Mutations in a minibinder against a UspA domain-containing protein

The target is a UspA domain-containing protein from Thermoplasmata.

Target sequence: MKILIAYDGSDSSKKAVELVSKIVKSGDEVVLLTVIPAELLSSTFTKMLLPTIDLSSVAKDSSFKERAEETLREAAKKIENKVAKVETVVETGDPADEILVTAKSKACDLIVVGYKGYGREGRFLIGSVTDKVVRHAYCSVMVVR

Starting binder sequence: SLPRMTEKQMEAGEWLLKQIYLSLPDEEDPAEVERLIASLRSSADGLEAIAIREGRPDIAEDVRDLKRKLAEFDAEFRAANQ

All structures and binding outcomes described here are computed predictions, not measurements.

1. Is complex formation with the target favoured or disfavoured by Lys18Tyr in the starting binder? Result: Favoured, as modelled. In helix 1, Lys18 forms a salt bridge with target Asp8 but sits near the positive target Lys116. Tyr18 instead lies against target Gly9 and Ser10 and hydrogen bonds to that glycine's backbone. This fit and the relief of repulsion may outweigh the lost salt bridge. The design becomes the reference, the best so far, on which further mutations are made.

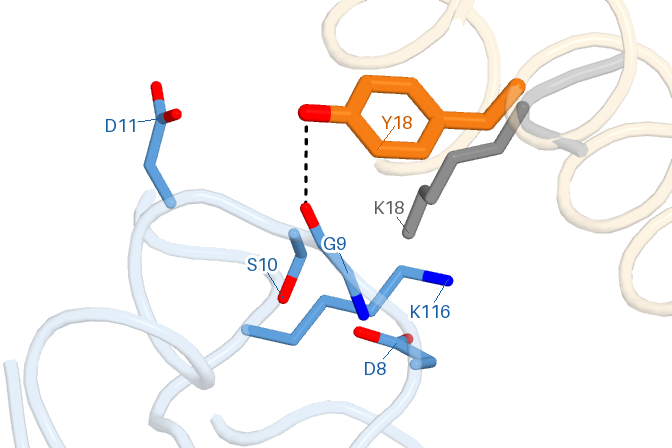
Lys18Tyr, with the old side chain in gray, the new in orange, and target residues including Asp8, Gly9, Ser10 and Lys116 in blue. Here and below, any dashes link polar atoms that lie close in one sampled model; only those that persist from model to model count as bonds in the text.

2. Consider Glu27Ile. Does it raise, lower or preserve binding to the target? Result: It is predicted to preserve it. Neither side chain at this loop position makes steady contact with the target. Contacts change elsewhere, with binder Ile20 and Leu36 reaching target Val58, but bring no clear benefit. The reference stays.

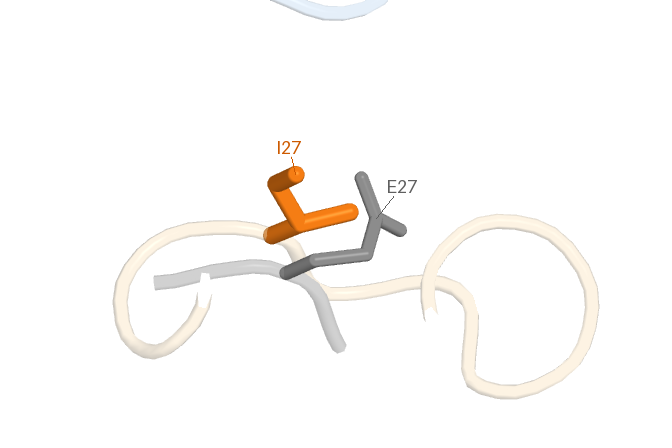
Glu27Ile, with no target residue near enough to draw.

3. Would you expect Leu16Ala to help this binder engage the target? Result: Yes, it is predicted to help. Leu16 in helix 1 touches target Leu40, Leu49, Leu50 and Phe64, of which alanine keeps Leu40 and Phe64. Meanwhile, binder Ala12 gains contact with target Phe45, and binder Glu61 with target Tyr118. The smaller side chain may let the helix settle better. This design becomes the reference.

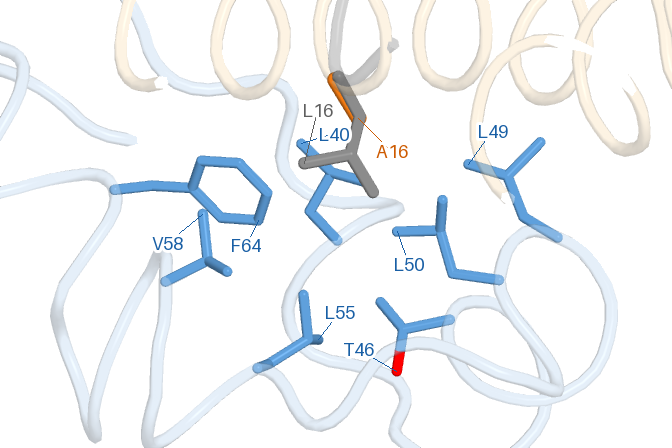
Leu16Ala among target Leu40, Leu49, Leu50 and Phe64.

4. What consequence do you predict for target engagement from Ser43Pro? Result: Weaker engagement is expected. Ser43 in helix 2 hydrogen bonds to the backbone of target Leu49. Proline touches target Ile53 instead, the binder shifts, and binder Asp26 loses its salt bridge with target Arg67. Proline cannot donate a hydrogen bond and tends to distort helices, and either could contribute. The reference keeps Ser43.

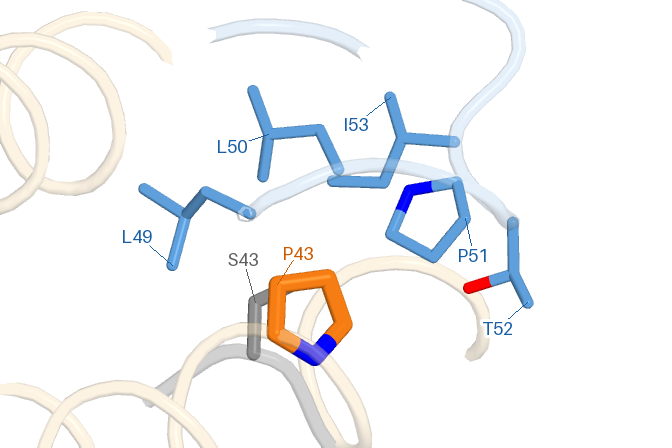
Ser43Pro beside the target loop from Leu49 to Ile53.

5. Is Leu40Phe in the binder deleterious to binding of the target? Result: Yes, it is predicted to be severely deleterious. This helix 2 leucine rests against target Ile53, whereas phenylalanine finds no steady contact. Binder Ile20 also leaves target Leu50, and binder Ser39 loses a hydrogen bond to target Thr52. The ring may be too bulky to preserve the fit along this target loop. The mutation is dropped.

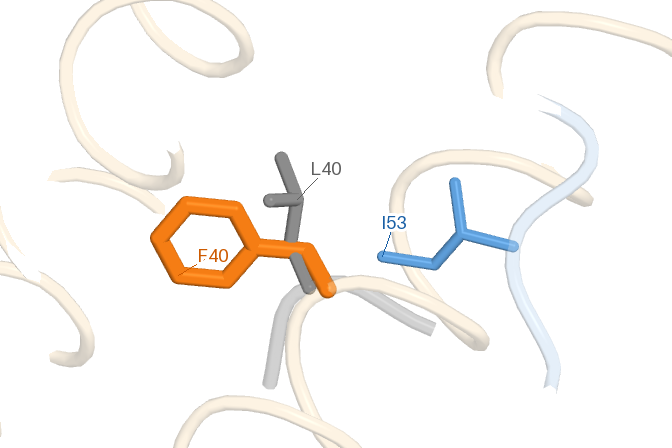
Binder Leu40Phe beside target Ile53.

6. Is complex formation favoured or disfavoured by Asp65Asn? Result: Neither; predicted formation is essentially unaffected. Asp65 in helix 3 lies near the similarly charged target Asp11. Neutral asparagine removes that pairing and touches target Arg120, so the repulsion seems to cost little. The reference is unchanged.

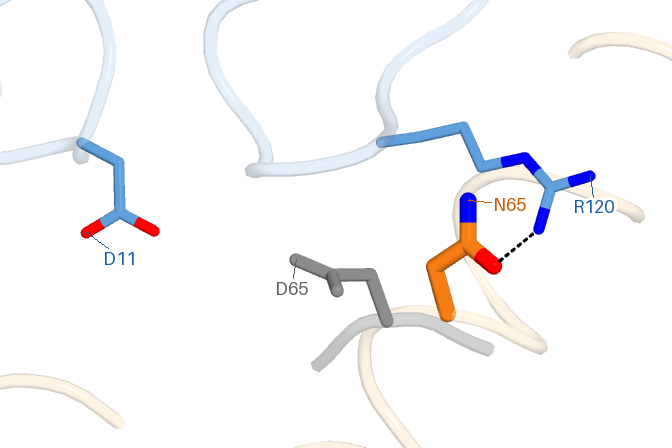
Asp65Asn with target Asp11 and Arg120.

7. Consider Glu14Tyr/Gln19Asn/Ser43Val. Does it raise, lower or preserve binding? Result: It lowers predicted binding sharply. In helix 1, Tyr14 loses the salt bridge to target Lys116, and the shorter Asn19 still touches target Phe64 but no longer bonds to the backbone of target Asp8. Val43 trades its hydrogen bond for nonpolar contact with target Leu49 and Ile53. Each mutation removes a polar link, so none can be blamed alone. All are dropped.

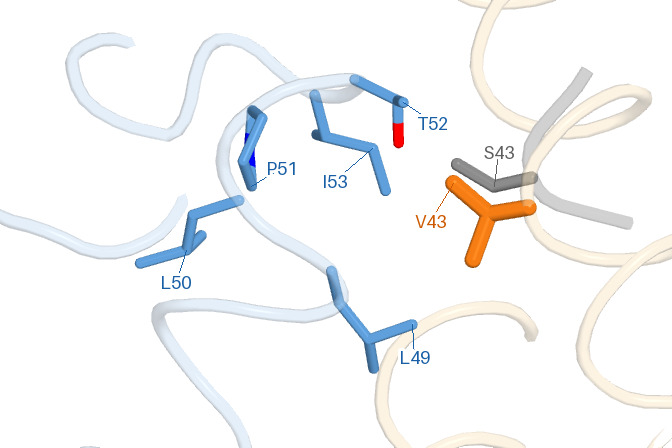
Ser43Val with target Leu49 through Ile53.

8. Would you expect Ser43Leu to help this binder engage the target? Result: No, it is expected to hinder engagement. Leucine reaches target Ile53 and Val58 but gives up the bond to the target Leu49 backbone. The binder shifts, and its Ile20 leaves target Leu50. Added hydrophobic contact appears a poor substitute for a small hydrogen bond donor here. The reference stands.

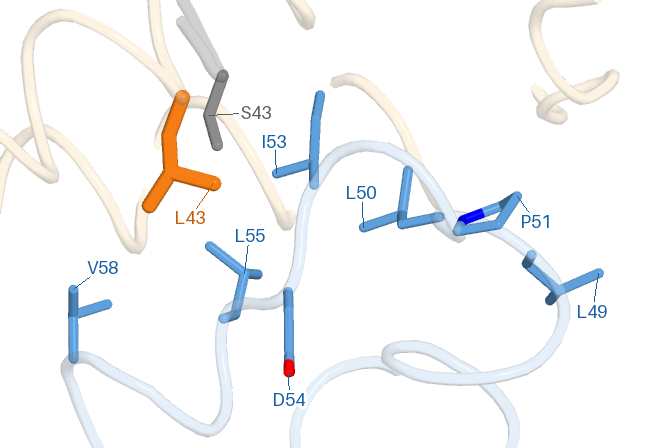
Ser43Leu near target Leu49, Ile53 and Val58.

9. What does Gln9Met/Leu22Gln/Ser39Trp do to target engagement? Result: Much weaker engagement is predicted. In helix 1, Met9 adds target Thr44 and Met48 to the existing contact with target Phe45, while position 22 loses a backbone hydrogen bond to target Arg67. In helix 2, Trp39 gives up serine's bond to target Thr52 and bonds to target Asp54 and Ser57. The binder shifts and loses contacts at its Pro3, Met5 and Ala12. The new contacts may come at the expense of overall fit, though no single cause is isolated. Nothing is carried forward.

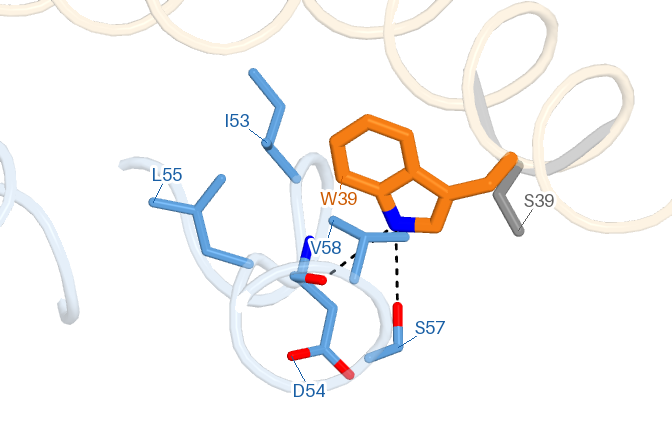
Ser39Trp near target Ile53, Asp54, Leu55, Ser57 and Val58, with the old binder overlaid on the new pose.

10. Is Glu61Gln deleterious to binding? Result: No, it is computed to be neutral. Glu61 in helix 3 leans on target Tyr118, while glutamine has no lasting target contact. That interaction therefore seems dispensable. The reference keeps Glu61.

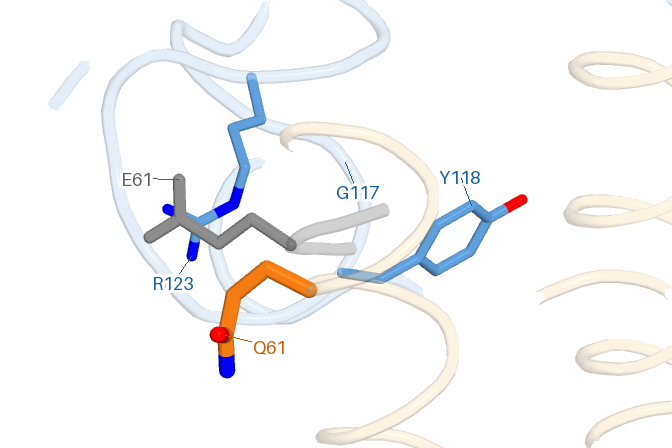
Glu61Gln with target Gly117, Tyr118 and Arg123.

11. Is complex formation favoured or disfavoured by Ser23Ala/Glu27Ile/Asp58Gly? Result: Favoured, according to the prediction. Ser23 in helix 1 only grazes target Arg67, whereas alanine sits against both it and target Val58. Ile27 brushes target Ser57 and Val58, and position 58 in helix 3 remains marginal to target Tyr118. Binder Ile20 gains target Leu55, and binder Glu32 bonds to target Ser57. Nonpolar, helix-favouring Ala23 is a plausible contributor, but its effect is not isolated. All three mutations enter the reference.

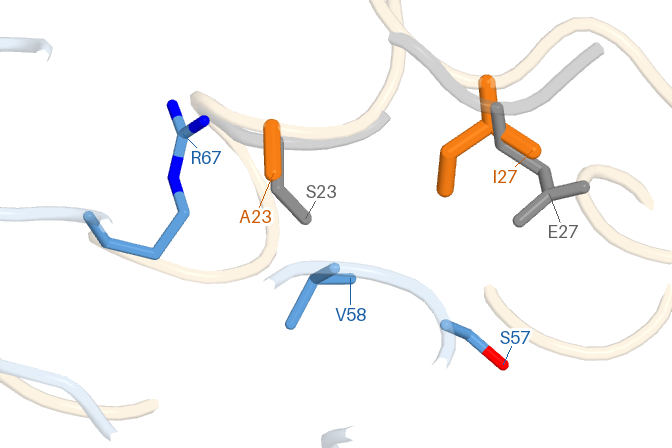
Ser23Ala/Glu27Ile with target Ser57, Val58 and Arg67.

12. Consider Ser43Pro in this new reference. Does it raise, lower or preserve binding? Result: It greatly lowers modelled binding. Proline touches target Leu49 and Ile53, but the hydrogen bond to the target backbone again disappears. Binder Gln9, Ile20 and Glu32 also lose contacts, suggesting that the disturbance spreads beyond the mutated site. Serine stays.

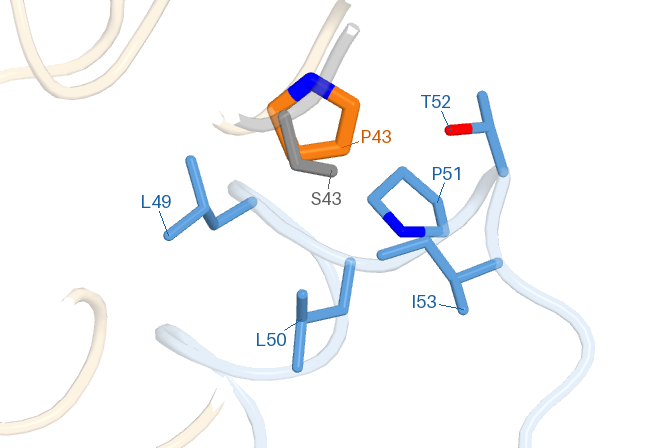
Ser43Pro alongside target Leu49 through Ile53.

13. Would you expect Leu36Gln to help engagement? Result: No, it is predicted to hinder it. Leu36 in helix 2 meets target Ile53, while glutamine instead hydrogen bonds to target Ser57 and the backbone of target Asp54. Those bonds compete with water and may not repay the lost hydrophobic contact. The reference keeps leucine.

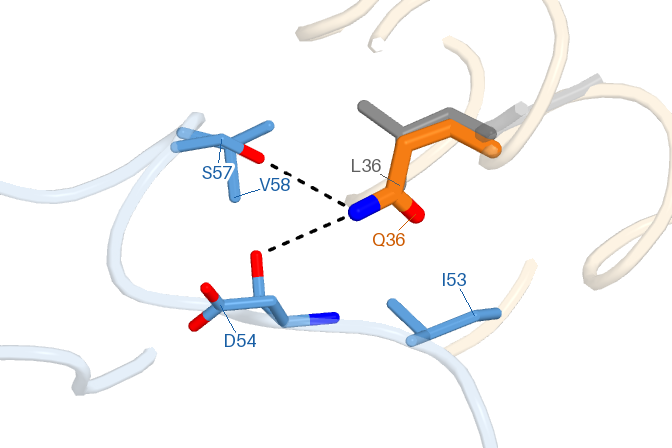
Leu36Gln with target Ile53, Asp54, Ser57 and Val58.

14. What consequence do you predict for engagement from Glu34Ala? Result: No appreciable change is expected. Neither residue at this helix 2 position holds a contact with the target, which probably explains the tolerance. The mutation is not adopted.

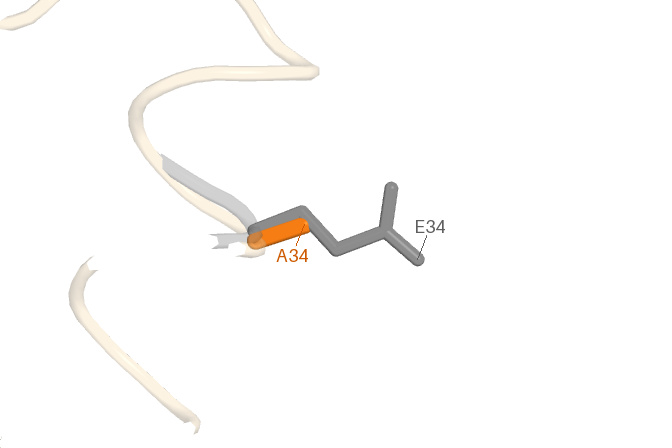
Glu34Ala, with no target residue close enough to show.

15. Is Glu14Thr/Leu22Gln/Ser43Ala deleterious to binding? Result: Yes, deleterious as modelled. Thr14 loses the salt bridge to target Lys116, and Ala43, lacking a hydroxyl, merely skims target Leu49. Gln22 stays against target Gly9 and adds a bond to its backbone. The losses seem to outweigh this gain, although their shares cannot be separated. The reference stands.

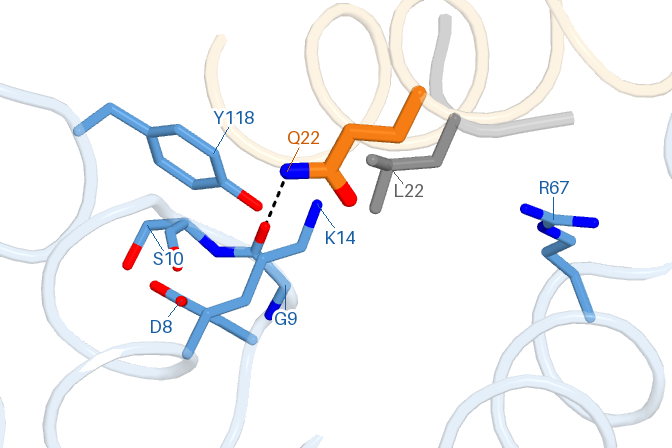
Leu22Gln near target Asp8, Gly9, Ser10 and Arg67.

16. Is complex formation favoured or disfavoured by Asp62Ser? Result: Neither; computed formation is about the same. Asp62 in helix 3 forms a salt bridge with target Lys116, whereas serine only grazes it and target Tyr118. Binder Glu14 also pairs with that lysine, perhaps making this bridge redundant. The reference is unchanged.

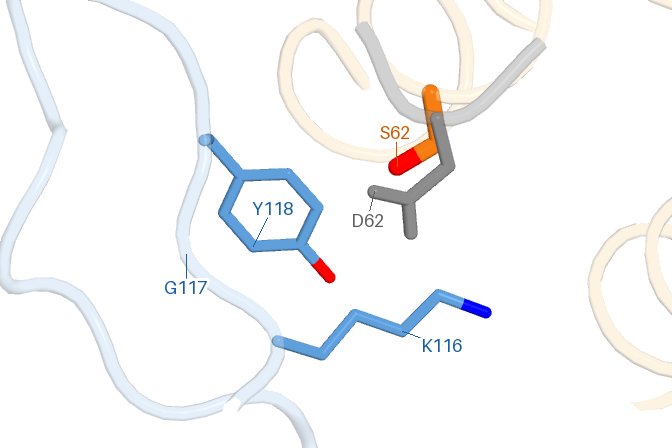
Asp62Ser with target Lys116, Gly117 and Tyr118.

17. Consider Ala16Gly/Tyr18Lys/Glu32Val. Does it raise, lower or preserve binding? Result: It lowers predicted binding. Gly16 nearly loses touch with target Leu40 and Phe64, and Val32 in helix 2 loses the hydrogen bond to target Ser57. Lys18 keeps contact with target Ser10 and restores the salt bridge to target Asp8, but reverses an earlier favourable mutation. Any of these changes could contribute, and none is kept.

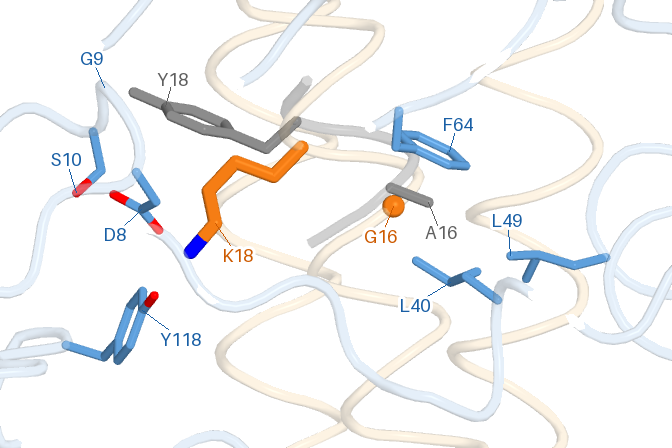
Ala16Gly/Tyr18Lys with target Asp8, Ser10, Leu40 and Phe64.

The best overall is design 11, which carries Leu16Ala/Lys18Tyr/Ser23Ala/Glu27Ile/Asp58Gly. Its predicted binding is far better than that of the starting binder, and its interface is modelled with confidence.

Final binder sequence: SLPRMTEKQMEAGEWALYQIYLALPDIEDPAEVERLIASLRSSADGLEAIAIREGRPGIAEDVRDLKRKLAEFDAEFRAANQ

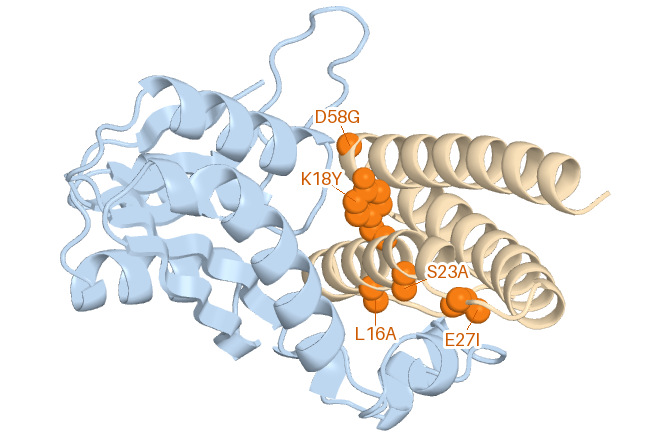
The final complex, with the target in pale blue, the binder in pale orange and side chains that differ from the start as orange spheres.

The predictions favour a binder whose helix 1 fits closely against target Leu40 and Phe64. Binder Trp15 and Ile20 supply hydrophobic bulk, though neither is tested by mutation, while position 16 does better with alanine than leucine. Tyrosine at binder position 18 suits the target loop at Gly9 and Ser10. Support for binder Ala23, for Glu14 opposite target Lys116 and for Gln19 at the target Asp8 backbone comes only from combined mutations.

In helix 2, the predictions favour leucines at binder positions 36 and 40 against target Ile53, and serine at 43 to bond with the target Leu49 backbone. Binder Ser39 plays a similar role at target Thr52, on less direct evidence. Avoid proline or larger hydrophobic residues at 43, phenylalanine at 40 and glutamine at 36. Removing a single negative charge at binder position 27, 34, 61, 62 or 65 makes little predicted difference, suggesting that close fit along the target's loops matters more than these charges.